# Nanobody edits against a Leptospira VOC family protein

The target was a VOC family protein from Leptospira, possibly a single domain of it.

Target sequence: MQKFYSVNLHGGEDTAKAAEFYKQLFGWQEGTLSEGHSELWANDSLRIVFSRPTKNCPVSPGTITMEFYDLPDFSKSGLVREEGTGNSSSYLSYLDPWKNRIWVYVR

Starting nanobody, numbered sequentially along the chain: DVQLQESGGGSVQAGGSLTLSCTASGLSVRKYFMGWYRQAPGKERELIATITSDGLTGYKDSVQGRFIITRDNTGDNTKSTVTLQMNRLKPEDTAVYYCNTDKAGSDDETWGQGTRVTVSS

Predicted complex (target, then binder):
């Protein structure tokens, strides 16, 4: 029997900073915090791990999609808004300081 | 290995302009995401502008409309040059500016040495 464990995002050199960024941004539940490995729970079943990339354990920046009832205001956050929306106008696209991408969908 | 060289920093009065340049060497330019960060004294390094391999740009709200990131995708495949044109500079733009590159599937980020920008009032 298989079990979903986690999705890993790029956490930079001190992954606790990335986890705190996402905790402040989305209110995700705190799990383990450390320099090399940090975890948040995006919901009861979805563990998000922020990983330090190394030769033995490479990790690339990833993309998540978040859905909101109202357009969020990220102007005071550390996010960068990407412009030039390609072929789709249904999502806003942001990058975090570790170059993970967040697509934002408004209901 | 990736090598980065920033240039173009200096001192300028408020309202002035500067152009920063970042050259990445030893890499295929088509795969590389490039970003500009800045760090003011006593503050965390912040991401301010990005450009993808396909030319999709992104800006932090505080520089939107004043800074323009562009990328030269012509020429030598072992080099990629990204330019940050900074207009209507303000004293709060004073910082050390770093370029950074990532490629898909990369092991580590690559950082430049930084170029200092000072904006006097």
């Amino acid at each position: 029997m298989q079990k979903f464990y986690s999705v890993n995002l790029h956490g930079g050199e001190d992954t606790a900073k990335a986890a705190e960024f996402y905790k402040q941004l989305f209110g995700w539940q705190e799990g383990t915090l450390s320099e090399g490995h940090s975890e948040l729970w995006a919901n009861d079943s979805l563990r998000i791990v922020f990983s330090r990339p190394t030769k033995n354990c490479p990790v690339s920046p990833g993309t998540i999609t978040m859905e909101f009832y109202d357009l969020p205001d990220f102007s005071k956050s550390g996010l960068v808004r990407e412009e030039g929306t390609g072929n789709s106008s249904s999502y806003l696209s942001y990058l975090d300081p570790w170059k993970n991408r967040i697509w934002v969908y408004v209901r | 290995d990736v090598q980065l060289q920033e240039s173009g920093g200096g001192s300028v009065q408020a309202g002035g302009s500067l152009t920063l340049s970042c050259t990445a060497s030893g890499l295929s330019v088509r795969k590389y995401f490039m970003g500009w960060y800045r760090q003011a004294p006593g503050k965390e390094r912040e991401l301010i502008a990005t450009i993808t391999s396909d030319g999709l740009t992104g800006y932090k709200d505080s520089v939107q409309g004043r800074f323009i990131i562009t990328r030269d995708n012509t020429g030598d495949n072992t080099k990629s040059t990204v330019t940050l044109q900074m207009n209507r500079l303000k004293p709060e733009d004073t910082a050390v500016y770093y370029c950074n590159t990532d490629k898909a599937g990369s092991d580590d980020e690559t950082w430049g040495q930084g170029t200092r920008v000072t904006v006097s009032s």

All structures and binding changes described here were predicted by computer rather than measured in experiments.

## 1. G58H

G58H gave a large predicted loss, and the mutant could not be placed reliably on the target. The binder's Gly58, in CDR2, had lain lightly against target residues Val80 to Glu83. Its neighbours on either side made backbone hydrogen bonds to that stretch, so a histidine ring probably had too little room.

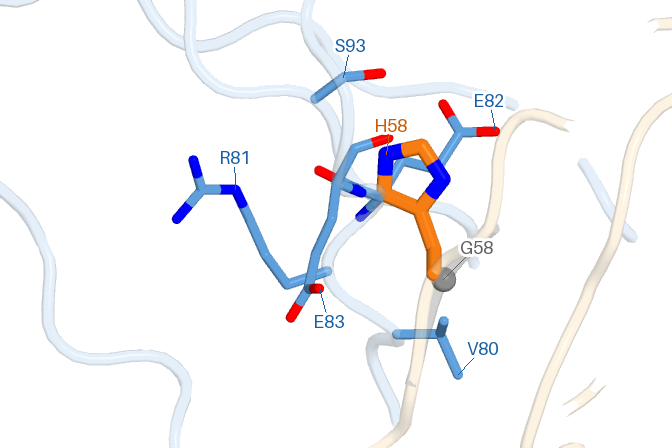
G58H laid onto the earlier pose near target Val80 to Glu83, with the old residue gray, the new one orange and target residues blue. In every panel, a dashed line is a polar contact in that particular model; the text follows the consensus of the predictions, so the two can differ.

## 2. L56I + Y59F + D107Y

With L56I + Y59F + D107Y, computed binding went up. In CDR3, Asp107 had only grazed the target's Pro53 to Lys55, whereas the broad ring of Tyr107 packed against target Thr54, Lys55 and Pro58. In CDR2, Phe59 kept the tyrosine's backbone hydrogen bond to target Arg81 and its packing on target Glu83. The contact at binder position 56 moved from the target's Glu82 to Gly84 stretch onto Thr85. No single edit could be credited, and all three entered the working design.

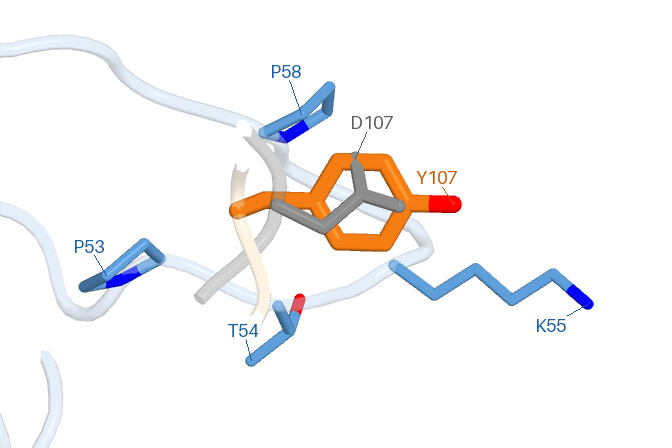
D107Y beside target Pro53, Thr54, Lys55 and Pro58.

## 3. G58Y

Computed binding fell steeply with G58Y, and no dependable pose emerged. Like histidine, tyrosine put a ring where the binder's Gly58 had skimmed target Val80 to Glu83, again suggesting a lack of space.

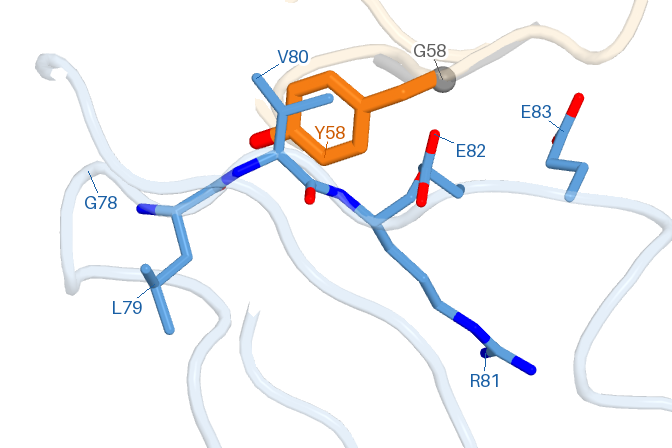
G58Y laid onto the earlier pose beside target Gly78 to Glu83.

## 4. T57K

T57K brought a predicted gain and joined the working design. The binder's Thr57, in CDR2, had made two hydrogen bonds to target Glu83, and Lys57 kept only the one between backbones. A positive charge may suit this acidic stretch, but no salt bridge appeared, so the contacts alone did not explain the gain.

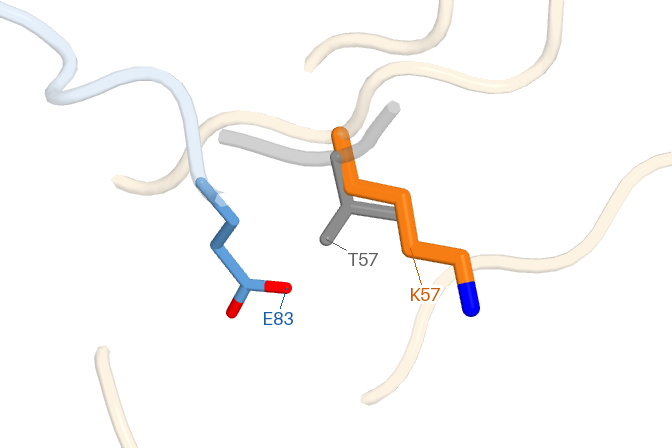
T57K next to target Glu83.

## 5. D102L

Computed binding rose with D102L, which was carried forward. In CDR3, Asp102 had formed a salt bridge with target Lys99. Leu102 instead packed against that lysine and target Pro61, while the binder's framework Tyr37 gained a hydrogen bond to the lysine. A proline ring and a lysine's carbon chain both offer nonpolar surface, and covering them was apparently worth more than the charge pair.

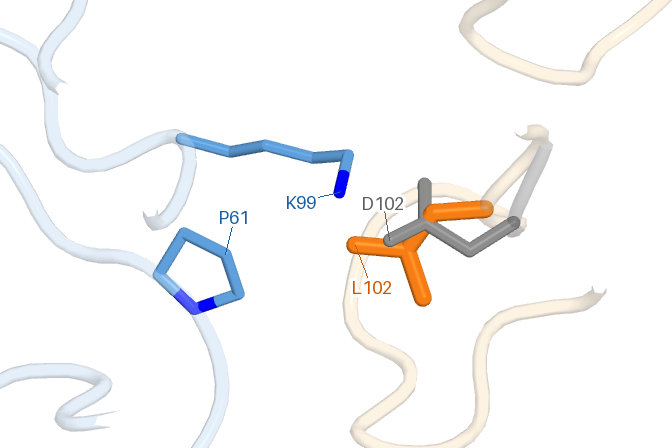
D102L with target Pro61 and Lys99.

## 6. I56V + K57R + Y107R

I56V + K57R + Y107R produced a large predicted loss and left the pose uncertain. The binder's Ile56 had by now only brushed target Glu82 and Glu83, Lys57 had bonded to the backbone of target Glu83, and Tyr107 had covered target Pro53 to Lys55 and Pro58. Trading that ring for a positive charge near target Lys55 may have hurt, though the edits were not separated.

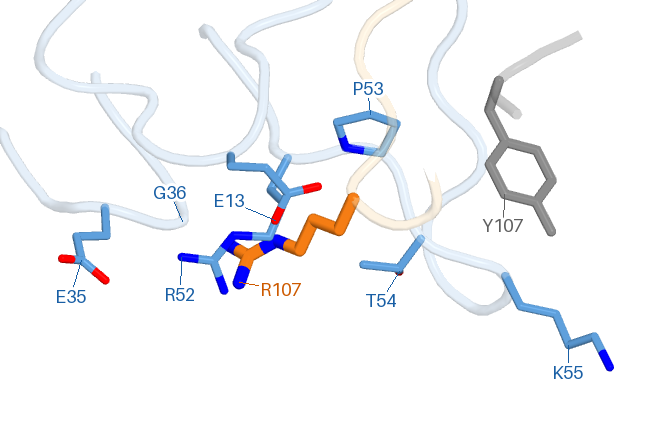
Y107R laid onto the earlier pose near target Glu35 and Arg52 to Lys55.

## 7. N100W

N100W sent computed binding sharply down, with no trustworthy placement. The binder's Asn100, in CDR3, had hydrogen-bonded to target Lys99. Tryptophan lacks the amide oxygen that can accept such a bond, and its bulk probably crowded a lysine already ringed by binder side chains.

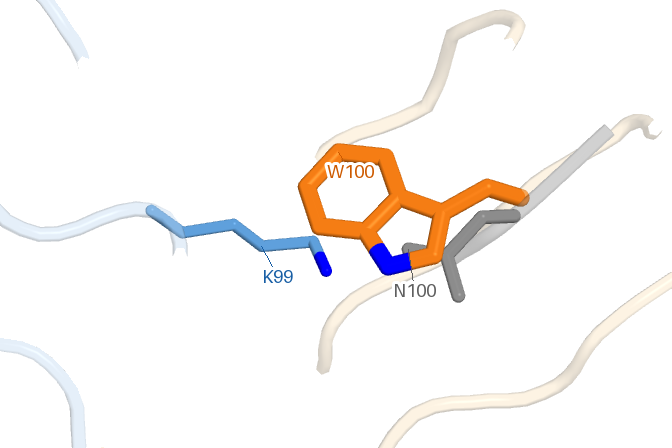
N100W laid onto the earlier pose beside target Lys99.

## 8. N100G + G105L + E109D

A large predicted loss followed the CDR3 edits N100G + G105L + E109D, and the complex could not be modelled with confidence. Two binder partners of target Lys99 changed together: hydrogen-bonding Asn100 lost its side chain, and salt-bridging Glu109 was shortened. Leucine also added bulk where the binder's Gly105 had grazed target Ser60. Any of these could have contributed.

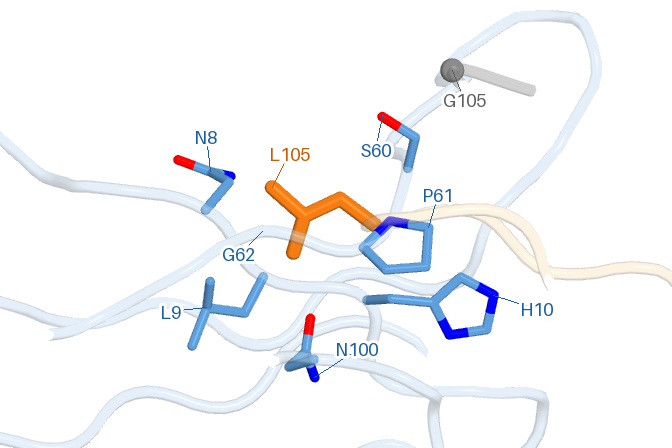
G105L laid onto the earlier pose near target His10, Ser60 and Pro61.

## 9. F59L + G105S + Y107A

Computed binding dropped heavily for F59L + G105S + Y107A, which had no reliable pose. The binder gave up two packing rings, Phe59 on target Glu83 and Tyr107 on the target loop from Pro53 to Pro58, and gained a side chain near target Ser60. Lost packing was a plausible cause, but it was not isolated.

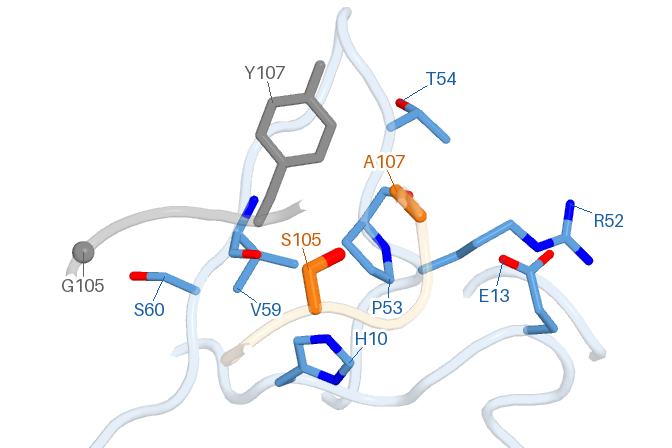
Y107A + G105S laid onto the earlier pose near target Pro53, Thr54 and Ser60.

## 10. F33M

F33M caused a large predicted loss, leaving the binder's placement in doubt. Phe33, in CDR1, had packed against target Leu95 and Lys99. Methionine is also hydrophobic, so the result suggested that the flat, rigid shape of the ring mattered too.

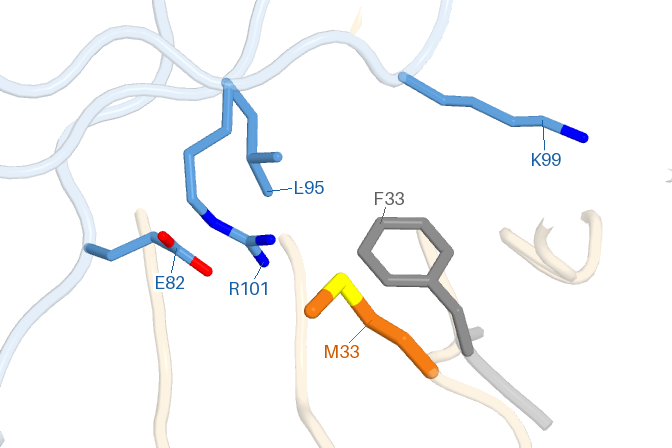
F33M with target Glu82, Leu95, Lys99 and Arg101.

## 11. N100V + G105Y + E109W

For N100V + G105Y + E109W, computed binding went far down and no convincing complex was found. Valine and tryptophan could not reproduce the hydrogen bond and salt bridge that the binder's Asn100 and Glu109 had made with target Lys99. Tyrosine also replaced a glycine close to target Ser60, so the blame could not be assigned.

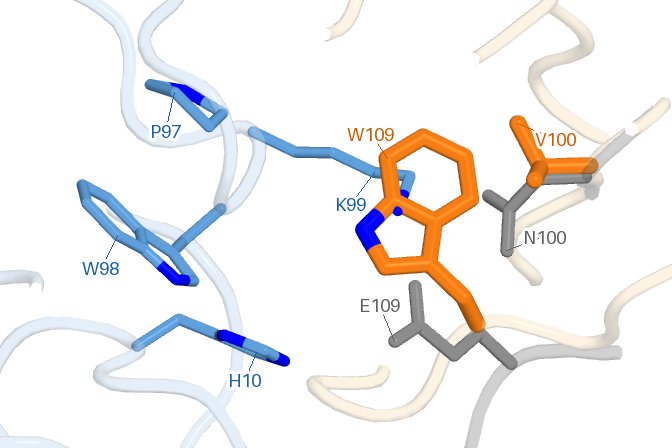
E109W + N100V laid onto the earlier pose near target Pro97, Trp98 and Lys99.

## 12. F59Y

F59Y, a return to the starting residue, gave a large predicted loss. The binder's Tyr59 kept the backbone bond to target Arg81 and the packing on target Glu83, but the pose shifted. In the framework, Tyr37 lost its hydrogen bonds to target Pro97 and Lys99, Glu44 stopped packing on target Lys17, and Asp61 came close to the like-charged target Asp73. The local contacts did not show why one hydroxyl, present in the starting design, now had such distant effects.

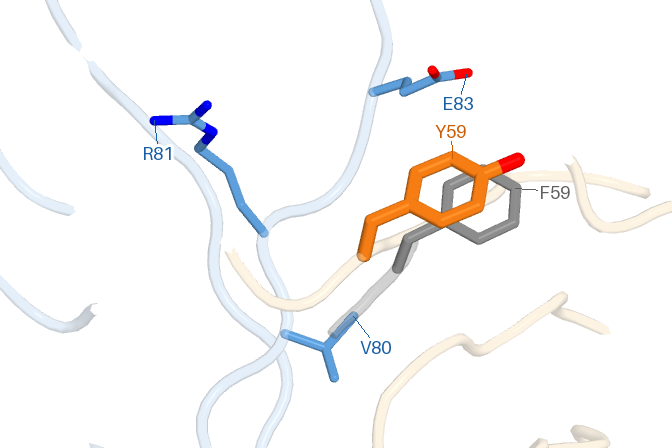
F59Y beside target Val80, Arg81 and Glu83.

## 13. F33W + I56N + F59E

The predicted loss from F33W + I56N + F59E was large, and the pose was unresolved. The edits enlarged the binder ring that had packed on target Leu95 and Lys99, made position 56 polar, and swapped Phe59 for an acid beside target Glu83. Charge repulsion was one possible cause among several.

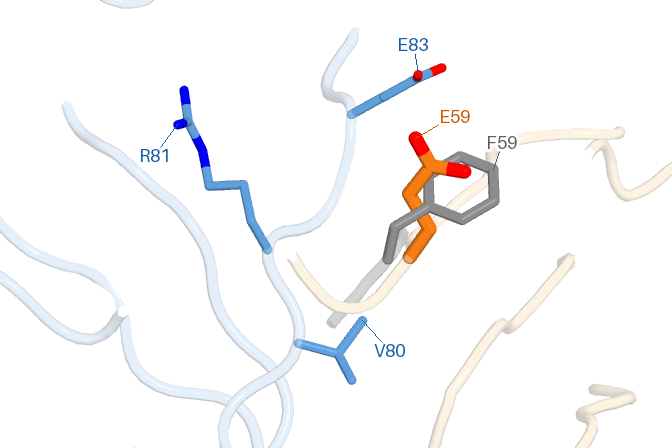
F59E beside target Val80, Arg81 and Glu83.

## 14. G105V

G105V alone drove computed binding steeply down, without a credible pose. The binder's Gly105 had made only slight contact with target Ser60. Every mutant with a side chain here had fared similarly, and this single edit suggested that CDR3 needed either the space or the backbone freedom that glycine allows.

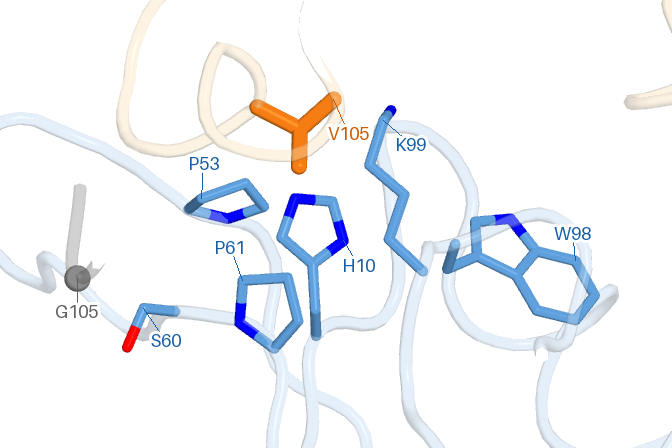
G105V laid onto the earlier pose near target His10, Ser60 and Pro61.

## 15. T50L

Computed binding went down with T50L. The binder's Thr50, in CDR2, had packed on target Leu95, and Leu50 reached target Val80 as well. The added contact did not explain the loss, although the larger side chain may have fitted less comfortably.

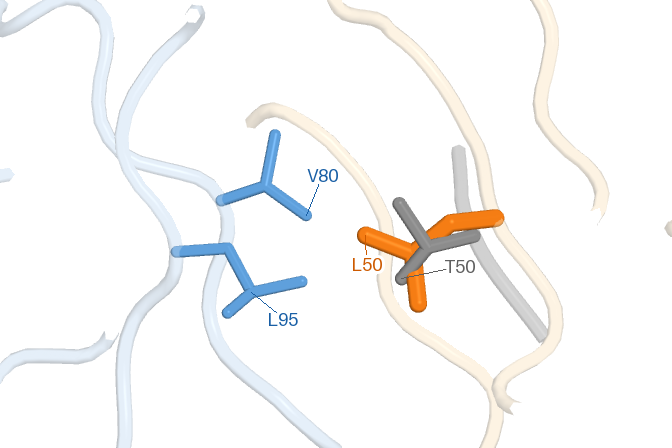
T50L against target Val80 and Leu95.

## 16. G58N + F59H + S106T

G58N + F59H + S106T led to a large predicted loss and an unreliable pose. The binder's Gly58 again acquired a side chain beside target Val80 to Glu83, the ring that had packed on target Glu83 became polar, and CDR3 gained a methyl group near target Ser60 and Pro61. The result fitted a preference for glycine at position 58 without isolating it.

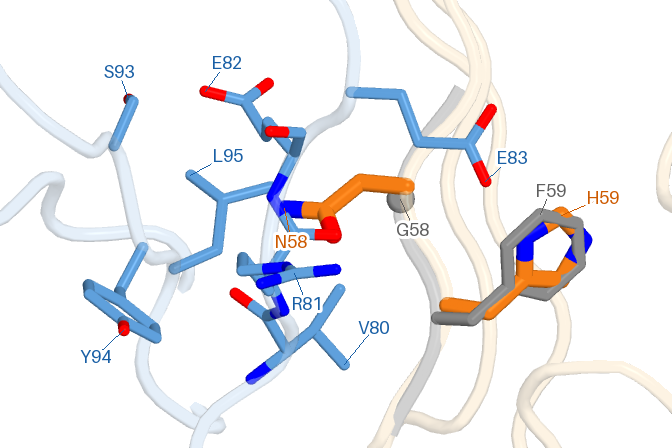
G58N + F59H laid onto the earlier pose near target Val80 to Glu83 and Leu95.

## 17. I56G

With I56G, computed binding fell a long way and the placement became uncertain. The binder's Ile56 had scarcely met target Glu82 and Glu83, so lost contacts explained little. Glycine may have loosened CDR2 next to its backbone bonds with the target.

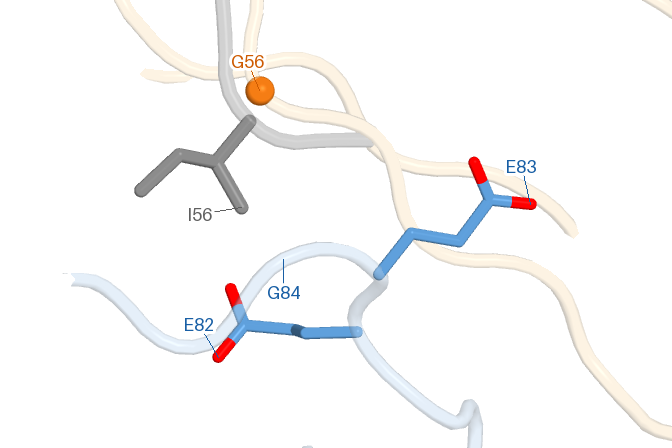
I56G laid onto the earlier pose beside target Glu82, Glu83 and Gly84.

## 18. T50G

T50G resulted in a predicted loss. Unlike Thr50, which had packed on target Leu95, the binder's Gly50 made no lasting contact, and framework Leu47 also lost its packing on target Pro97. Together with T50L, this suggested that the site suited a side chain of modest size.

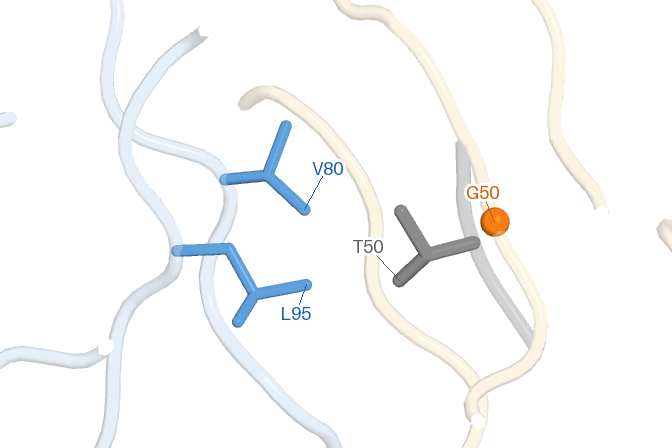
T50G near target Val80 and Leu95.

## The final design and what the target favors

The best design overall was mutant 5, carrying L56I + T57K + Y59F + D102L + D107Y. Its computed binding was far above that of the start, and its interface was predicted with confidence.

Final sequence: DVQLQESGGGSVQAGGSLTLSCTASGLSVRKYFMGWYRQAPGKERELIATITSDGIKGFKDSVQGRFIITRDNTGDNTKSTVTLQMNRLKPEDTAVYYCNTLKAGSYDETWGQGTRVTVSS

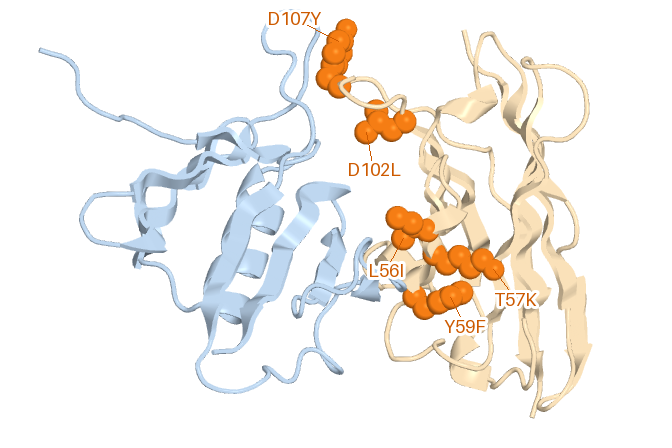
The final complex, with the target pale blue, the binder pale orange and side chains that differ from the start as orange spheres.

The predictions favored surrounding target Lys99 with both polar and nonpolar partners. The binder's Tyr37 and Asn100 supplied hydrogen bonds, Glu109 a salt bridge, and Phe33 and Leu102 packing. Target Leu95 was best met by the ring of Phe33 and the compact Thr50.

Along target Arg81 to Glu83, the favored CDR2 made backbone bonds through Lys57 and Phe59, with glycine between them and isoleucine at 56. In CDR3, Tyr107 covered the target loop from Pro53 to Pro58, though its benefit was never tested alone. The framework also took part, with Glu44 pairing with target Lys17, Leu47 resting on target Val80 and Pro97, Asp61 on target Ser75, and Gln64 bonding to target Glu83.

On the binder, the predictions argued against added bulk at Gly58, Gly105 or Asn100, methionine at 33, tyrosine at 59, glycine at 56, and leucine or glycine at 50. Several of these positions made little contact with the target, yet changing them brought large predicted losses.